# Side-chain preferences of an antibody Fv directed against a head decoration protein

The surface covered by the binder, on a head decoration protein from Pseudomonadota, consisted mostly of loops, with a short stretch of strand. It presented aspartates and lysines, exposed backbone, and nonpolar patches of proline, alanine and aromatic side chains. All structures and binding outcomes described here were computed, and none was measured in an assay.

Target sequence: MIVKEQTHAGEFMVSEANGSRSREQITIAYSKDLPPGTVLGKVNETGKYRQLDPAATDGSETPGGVLYDWSDASAGDRKAVAIVRDAEVVRASLAFADGMSQDDKNAALDALAERGVVSR

Starting Fv: VH: QVQLVQSGAEVKKPGSSVKVSCKASGGSINNWYISWVRQAPGQGLEYLGYIVVAGGIARYNQKFKGRVTITADKSTSTAYMELSSLRSEDTAVYYCARILSGPGPKNDKSYWGQGTMVTVSS VL: DVVMTQSPLSLPVTLGQPASISCRSSQSLLDSQGYTWLYWFQQRPGQSPRRLIYKASNRDSGVPDRFSGSGSGTDFTLKISRVEAEDVGVYYCMQDLKFPYTFGQGTKLEIK

The predicted pose of the binder on its target:
């Protein structure tokens, strides 16, 4: 019997461009830990990423990518991989903040699509 | 109005497994994170793990690594926690709950199930 | 793991008087965005826990305003301005900045 473990890296992916062009190394700002499939926003001033916060005004209110693997930046900034372009993802597998409104989720999905990260 | 309703109490032998269900009534868990928390008799609260229900993304406290499995069925709006290789020290009330907040200004509603007593005895 | 230390562990209070419960974390719960990942829960005798406070100072819907949370970094306080009979129970702080999420030991509030 196989004991099921935590979600694996990239389980939200349907397809991506050749040569992993869809992926970038990013920095997750000091924050709580995040699961794979987390929709991220980019803080304009620092270039660091955090979980998308539609109430922010620092740039992280707009999606900048999707987190590829578990990230634990709870003791300081952490390097991570994000899907930032040219990829297709499973919409139901994306992680938004608990209780985020459907309107804000829809806006985020539209913004991801503009970057070439299309959900279905 | 929304309630988390858990499955009934269980008495188990050491070495066996238990699977506790947690079903929303009056709403849906599909956009929620569901936490599992336990409380041994006369003791405090201990966090087991959570699931991001939409994506099926689960995380487990390493204290229970390999013994805890957390899943959800979106079609029935039901979360599950399974604990294997039971020991007498696993005797506790097991709760499901929506208790975590995200970024942003508002997540002011929380829910706890009524608890499920699991007794492990030989 | 982040250790959450509550004091006092037992708190007898006269009805109508204020009560104050302290919680200290072994690391700062303040993140780079200004969020403080600290919660307070109440568990009345024989009942499931109930969230009172999220993000250190925000009351849950339906929680009376006699409950307030405050604090920064590593030191946090739950205050009850005037204790009522229904406030008897055990109070827990919790952090969810760093997994595994952890609770304090609990503070048992009793009426003298």
């Amino acid at each position: 019997m196989i004991v099921k473990e935590q979600t694996h890296a990239g389980e939200f992916m349907v397809s991506e461009a050749n040569g992993s062009r869809s992926r970038e190394q990013i920095t997750i700002a000091y924050s709580k830990d995040l699961p794979p499939g987390t929709v991220l926003g980019k803080v304009n001033e620092t270039g660091k990423y955090r979980q998308l916060d539609p109430a922010a005004t620092d740039g992280s209110e707009t999606p900048g990518g999707v987190l590829y693997d578990w990230s634990d930046a709870s003791a300081g900034d952490r390097k991570a991989v994000a899907i930032v372009r040219d990829a297709e993802v499973v919409r139901a597998s994306l992680a938004f903040a608990d209780g985020m409104s459907q309107d804000d989720k829809n806006a985020a999905l539209d913004a991801l699509a503009e970057r070439g990260v299309v959900s279905r | 109005q929304v309630q988390l309703v858990q499955s009934g109490a269980e008495v188990k032998k050491p070495g066996s497994s238990v699977k506790v269900s947690c079903k929303a009534s009056g709403g849906s868990i599909n956009n929620w994170y569901i936490s599992w928390v336990r409380q041994a008799p006369g003791q405090g609260l201990e966090y087991l793990g959570y699931i991001v229900v939409a994506g099926g993304i689960a995380r487990y406290n390493q204290k229970f690594k390999g013994r805890v499995t957390i899943t959800a069925d979106k079609s029935t709006s039901t979360a599950y926690m399974e604990l294997s290789s039971l020991r007498s020290e696993d005797t506790a009330v097991y709760y499901c709950a929506r208790i975590l907040s995200g970024p942003g200004p508002k997540n002011d509603k929380s829910y706890w199930g009524q608890g499920t007593m699991v007794t492990v005895s030989s | 793991d982040v250790v959450m230390t509550q004091s006092p562990l037992s708190l007898p209070v006269t009805l109508g008087q204020p009560a104050s419960i302290s919680c200290r974390s072994s690391q700062s719960l303040l993140d780079s965005q200004g969020y403080t990942w600290l919660y307070w829960f109440q568990q009345r005798p024989g009942q499931s826990p109930r969230r009172l406070i999220y993000k250190a100072s925000n009351r849950d819907s339906g929680v009376p305003d006699r409950f307030s949370g405050s604090g920064s970094g590593t030191d946090f306080t739950l205050k009850i301005s005037r204790v009522e009979a229904e406030d008897v129970g055990v109070y827990y702080c919790m952090q969810d900045l760093k997994f595994p999420y952890t609770f304090g030991q609990g503070t048992k509030l009793e009426i003298k």

Numbering runs sequentially along each chain and follows no antibody scheme. Binder residues are marked VH or VL, and unmarked residues belong to the target. Each variant was made from, and compared with, the best design up to that point, called the current lead.

1. VL glutamine 33, which lay against the target's Arg50 from CDR-L1, was changed to glycine. The variant showed better predicted binding and became the current lead. Glycine kept only a marginal contact with Arg50, so no new interaction explained the gain. The loop may have benefited from less crowding or from the wider range of backbone angles open to glycine.

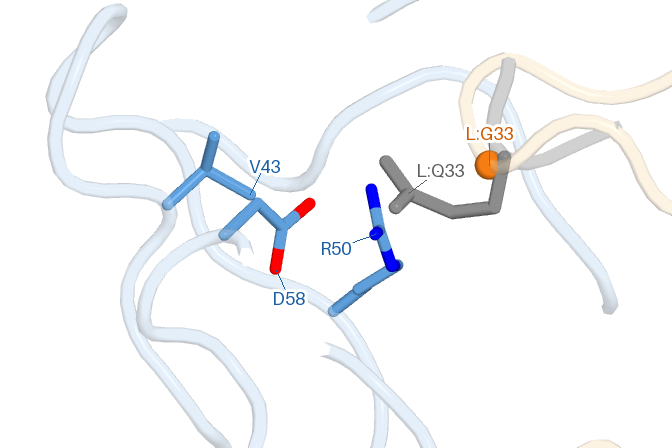
VL glutamine 33 to glycine near target Val43, Arg50 and Asp58, with the old side chain in gray, the new residue in orange and target residues in blue. Throughout, dashed lines are the polar contacts of just the one model drawn; only those that persist from model to model count as bonds in the text.

2. The swap of VH isoleucine 57 to threonine altered a CDR-H2 residue that rested on Pro35. Predicted affinity held steady, and the current lead was retained. Threonine hydrogen-bonded to Thr7 and lay against Pro35 and Trp70. Elsewhere, CDR-H3 gained hydrogen bonds to Asp53 and Asp98, while VL Asp96 lost its salt bridge to Lys32. These gains and losses may have cancelled.

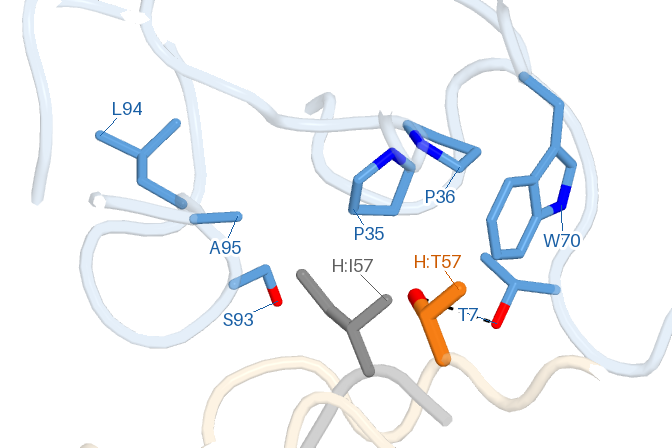
VH isoleucine 57 to threonine, with target residues including Thr7, Pro35, Pro36 and Trp70.

3. VH glycine 55 in CDR-H2, whose backbone hydrogen-bonded to that of Ala92, was changed to asparagine. The model suggested higher affinity than before, and the swap was carried forward. Asparagine settled against Ser93 and hydrogen-bonded to its backbone, a plausible role for a short amide beside an exposed loop. VH Arg59 also gained a salt bridge to Asp72, which may have contributed, although VH Tyr60 lost contact with Gln6 and VL Asp96 lost its salt bridge to Lys32.

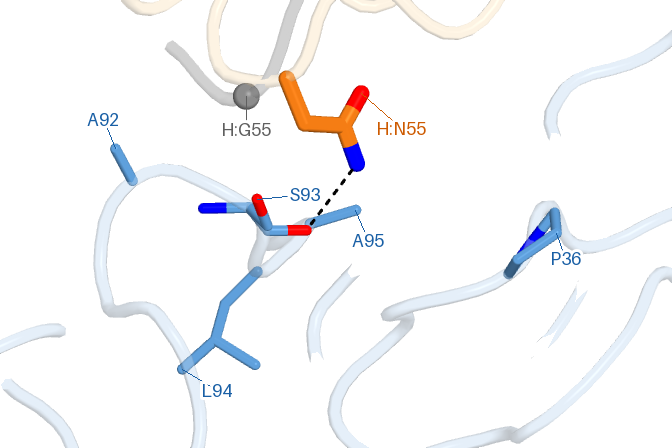
VH glycine 55 to asparagine, beside target Pro36 and the stretch from Ala92 to Ala95.

4. VL aspartate 31, in contact with Ser31 from CDR-L1, was lengthened to glutamate. The variant showed unchanged predicted binding and was not kept. Glutamate reached Tyr30 as well as Ser31, and the salt bridge from VL Asp96 to Lys32 returned. The two acids apparently served this site about equally well.

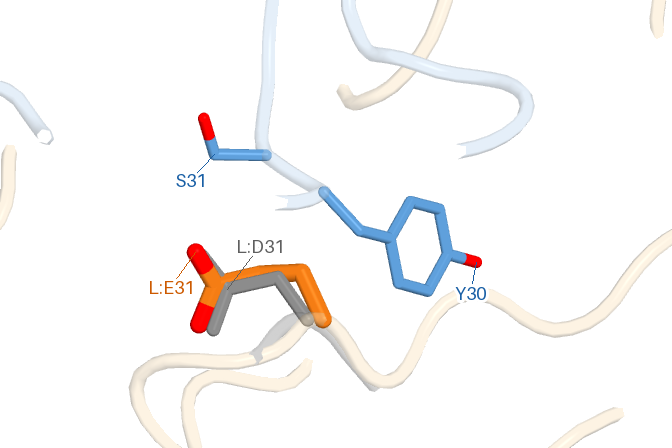
VL aspartate 31 to glutamate, beside target Tyr30 and Ser31.

5. The swap of VH asparagine 55 to methionine replaced the amide bonded to the Ser93 backbone. Predicted affinity fell sharply, and asparagine stayed. Methionine lay against Ser93 and Ala95 but did not reproduce the hydrogen bond. Since glycine and asparagine had each bonded to this loop's backbone, the site probably favored a compact residue with a polar attachment over a long hydrophobic one.

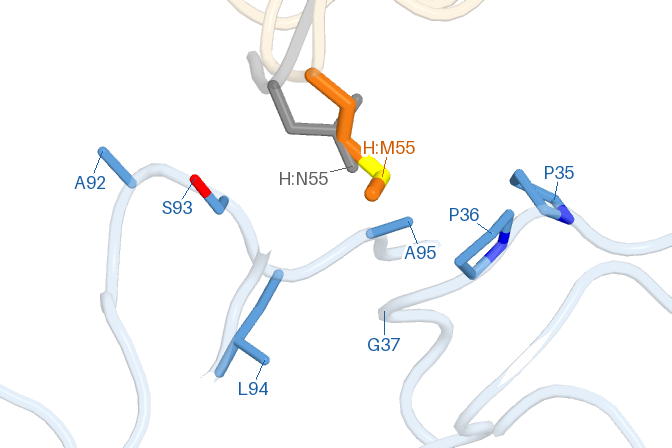
VH asparagine 55 to methionine, with target residues including Pro36, Ser93 and Ala95.

6. VH asparagine 31 in CDR-H1, which hydrogen-bonded to Lys105 and, backbone to backbone, to Gly99, was trimmed to alanine. The model suggested that affinity remained where it was, so the current lead stood. Alanine only grazed Asp98 and Lys105, and VH Ile57 drew away from Pro35. The lost bonds evidently added little, perhaps because water could replace them.

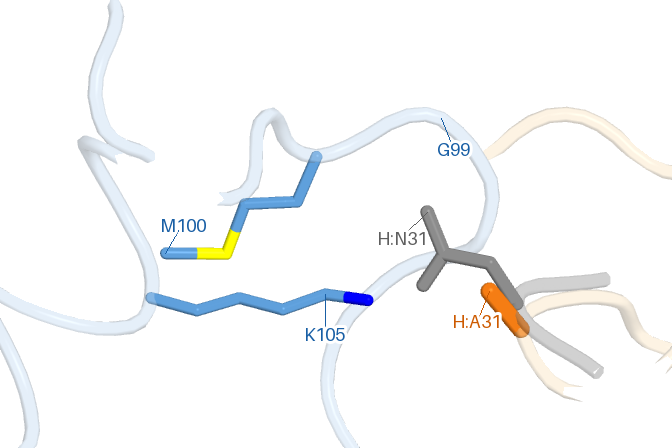
VH asparagine 31 to alanine, near target Gly99, Met100 and Lys105.

7. VH proline 103 in CDR-H3, which sat against Gln51, Asp53 and Ala97, was changed to asparagine. The variant showed similar predicted binding and was set aside. Asparagine contacted Gln51 and hydrogen-bonded to its backbone, while VL Leu30 lost its backbone bond to Tyr30. The new polar contact may have offset what was given up.

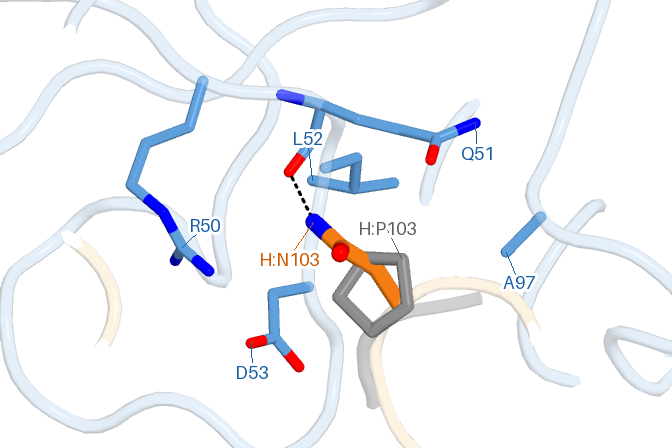
VH proline 103 to asparagine, with target Arg50 through Asp53 and Ala97.

8. The same position, facing Gln51, Asp53 and Ala97, was modified through the swap of VH proline 103 to valine. Computed affinity held steady, and proline remained. Valine preserved the contacts with Gln51 and Asp53 but not Ala97. Together with the asparagine variant, this suggested that the rigid proline ring was dispensable.

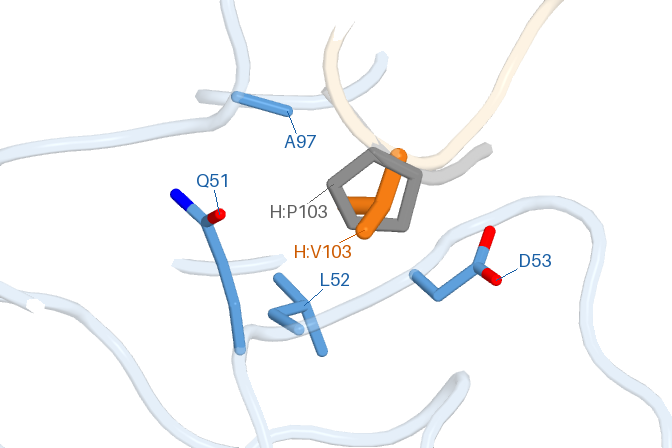
VH proline 103 to valine, with target Gln51, Leu52, Asp53 and Ala97.

9. VH tryptophan 32, a CDR-H1 residue that only brushed Asp98, was changed to tyrosine. The model left affinity about where it had been, and the swap was not adopted. Tyrosine made only glancing contact with Asp98 and Gly99, which probably explained the tolerance. Elsewhere, VH Asn55 gained a hydrogen bond to the Pro36 backbone and VL Ser32 another to Arg50, while VH Ile57 lost contact with Pro36.

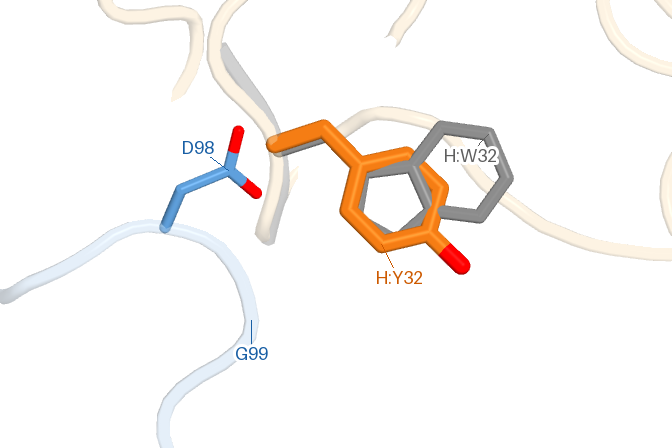
VH tryptophan 32 to tyrosine, near target Asp98 and Gly99.

10. VH leucine 100 in CDR-H3, at the fringe of contact with Asp98, was changed to threonine. The variant showed essentially unchanged predicted binding, leaving the current lead in place. Threonine was equally peripheral to Asp98, so its smaller size and added hydroxyl presumably had little to act on.

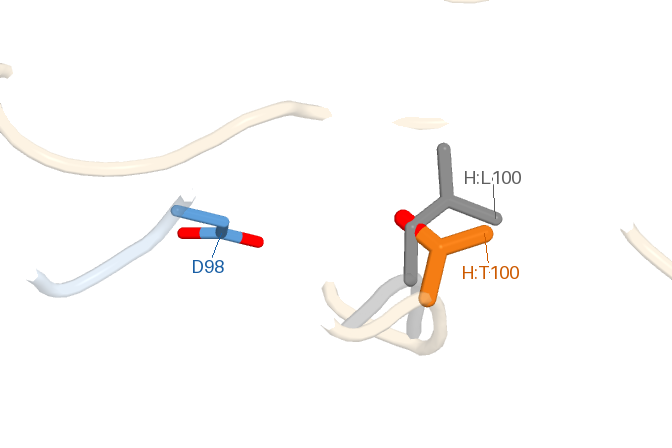
VH leucine 100 to threonine, near target Asp98.

11. The swap of VL phenylalanine 99 to leucine involved a CDR-L3 residue that scarcely reached Asp33. Predicted affinity fell steeply, and phenylalanine was retained. Leucine made the same faint contact, so the direct interaction did not explain the loss. However, VH Arg59 lost its packing against Asp33 and its salt bridge to Asp72, even as VL Asp96 regained its bridge to Lys32. The aromatic ring may have braced the junction of VH and VL and so positioned the arginine.

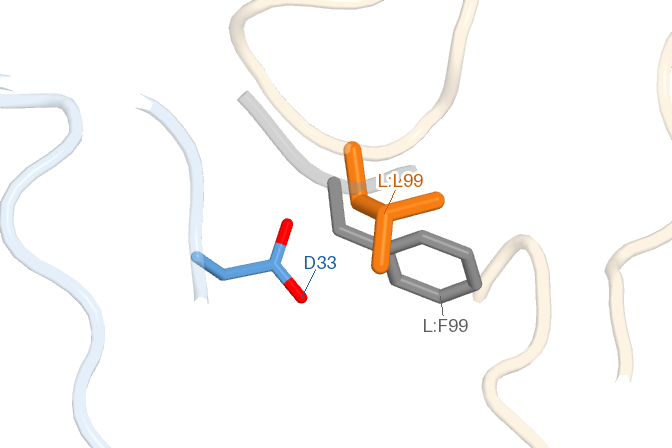
VL phenylalanine 99 to leucine, near target Asp33.

12. VH tyrosine 33 in CDR-H1 was changed to glutamine. The tyrosine had hydrogen-bonded to the Phe96 backbone and rested against Asp98, which its own backbone also bound. The model suggested lower affinity than before, and the swap was dropped. Glutamine kept only the backbone bond to Asp98, and new hydrogen bonds from VH Asn55 to Pro36 and VH Asn107 to Asp98 did not compensate. Tyrosine probably suited this loop by combining a broad ring with a hydroxyl held at the necessary reach.

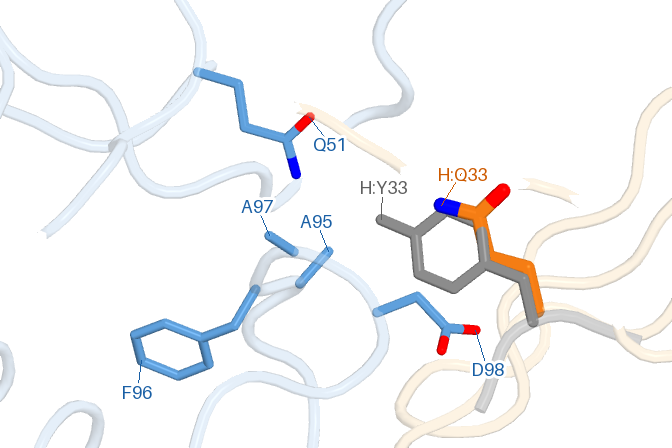
VH tyrosine 33 to glutamine, with target Gln51 and Ala95 through Asp98.

13. VH alanine 58 in CDR-H2, in light contact with Thr7 and Trp70, was enlarged to valine. The variant showed poorer predicted binding and was not kept. Valine merely skimmed Trp70, but VH Tyr50 lost its hydrogen bond to Asp33, VH Ile57 its contact with Pro36, and VH Arg59 its salt bridge to Asp72. The branched side chain may have shifted CDR-H2, at a cost that the restored bridge from VL Asp96 to Lys32 did not repay.

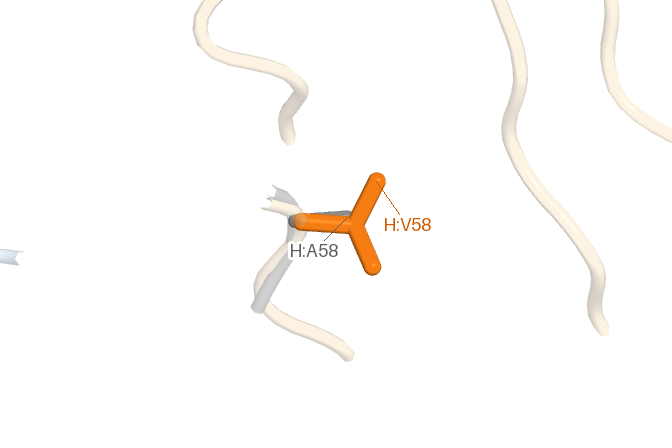
VH alanine 58 to valine, with no target residue near enough to be drawn.

14. The swap of VL aspartate 31 to tyrosine replaced the CDR-L1 acid lying against Ser31. Computed affinity fell, and aspartate stayed. Tyrosine reached Arg50 as well as Ser31, and VL Asp96 regained its salt bridge to Lys32. However, hydrogen bonds from VL Leu30 to Tyr30 and VL Tyr101 to Lys32 disappeared, as did the contact of VH Ile57 with Pro36. Because glutamate had been tolerated, aromatic bulk or the loss of negative charge was the likely cause.

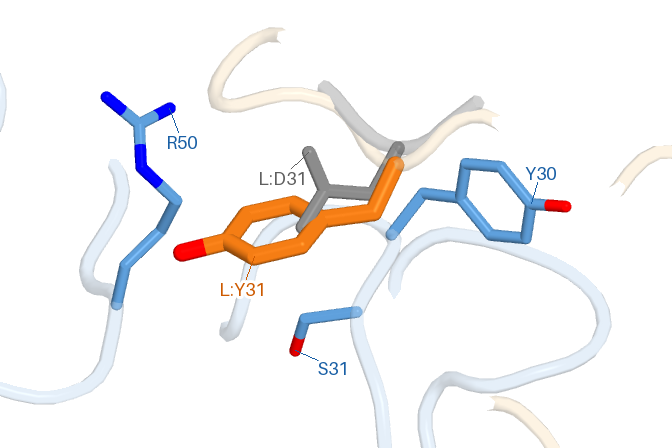
VL aspartate 31 to tyrosine, with target Tyr30, Ser31 and Arg50.

15. VH tryptophan 32, with its slight contact to Asp98, was changed to phenylalanine. The model suggested that affinity stayed at its previous level, and tryptophan was retained. Phenylalanine was similarly remote from Asp98, while VH Asn31 gained a hydrogen bond to the Gly99 backbone. The aromatic residues tried here seemed interchangeable, probably because none engaged the target closely.

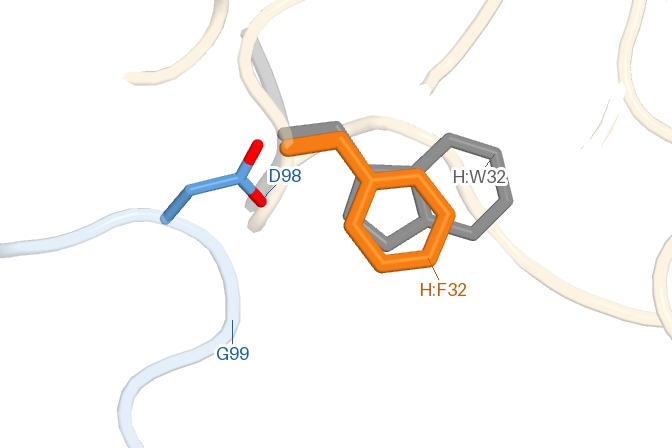
VH tryptophan 32 to phenylalanine, near target Asp98 and Gly99.

16. VH proline 105 in CDR-H3, which had no persistent contact with the target, was changed to valine. The variant showed better predicted binding and became the current lead. Valine nestled against Pro54, Gly99 and Met100. A small hydrophobic side chain probably suited this largely nonpolar patch, and removing the proline constraint may have helped the loop reach it.

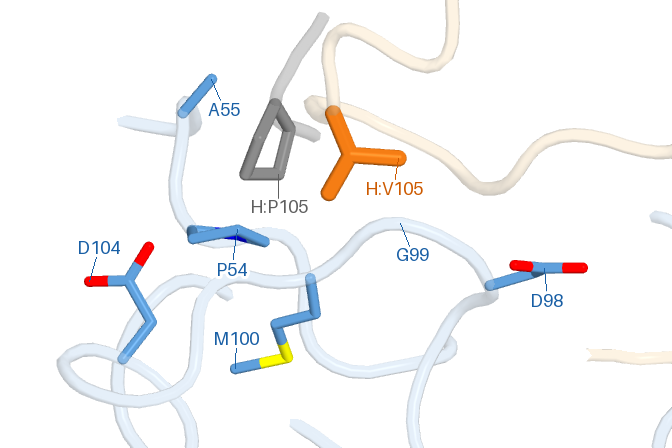
VH proline 105 to valine, with target residues including Pro54, Gly99 and Met100.

The best design overall combined VL glutamine 33 to glycine, VH glycine 55 to asparagine and VH proline 105 to valine. It was predicted to bind far better than the starting Fv, and its interface was modelled with confidence.

Final Fv: VH: QVQLVQSGAEVKKPGSSVKVSCKASGGSINNWYISWVRQAPGQGLEYLGYIVVANGIARYNQKFKGRVTITADKSTSTAYMELSSLRSEDTAVYYCARILSGPGVKNDKSYWGQGTMVTVSS VL: DVVMTQSPLSLPVTLGQPASISCRSSQSLLDSGGYTWLYWFQQRPGQSPRRLIYKASNRDSGVPDRFSGSGSGTDFTLKISRVEAEDVGVYYCMQDLKFPYTFGQGTKLEIK

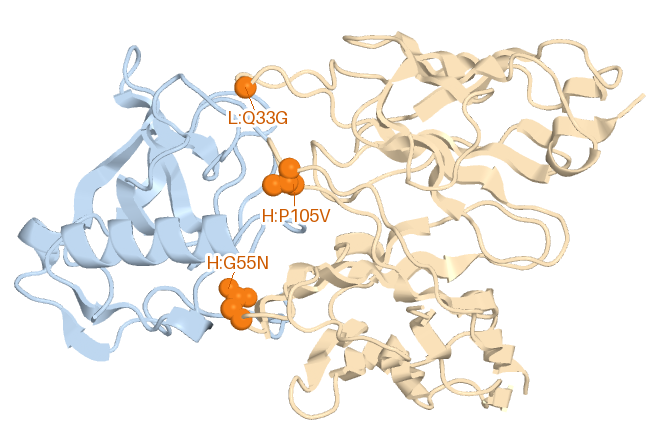
The whole final complex, with the target in pale blue, the binder in pale orange and the side chains that differ from the start as orange spheres.

The predictions favored a binder that met the target's loop from Ala92 to Met100 with hydrogen bonds to its backbone and compact nonpolar packing. This meant a short amide at VH 55 for Ser93, tyrosine at VH 33 for Phe96 and Asp98, and valine at VH 105 for Pro54, Gly99 and Met100. Opposite Arg50, glycine was preferred to glutamine at VL 33.

The modelled interface also rested on salt bridges from VH Arg59 to Asp33 and Asp72 and from VH Arg98 to Asp98. VL Ser32, VL Trp37, VL Leu97 and VL Tyr101 held the stretch from Tyr30 to Asp33, and VL Tyr35 bonded to Asp53. None of these binder positions was varied, so their importance was inferred from contacts. VH positions 31, 32, 57, 100 and 103 tolerated the swaps tried without benefiting from them.

The predictions disfavored a long hydrophobic residue at VH 55, glutamine in place of the ring at VH 33, and a bulky aromatic in place of an acid at VL 31. They also favored keeping alanine at VH 58 and phenylalanine at VL 99, which hardly met the target themselves but appeared to support the residues that did.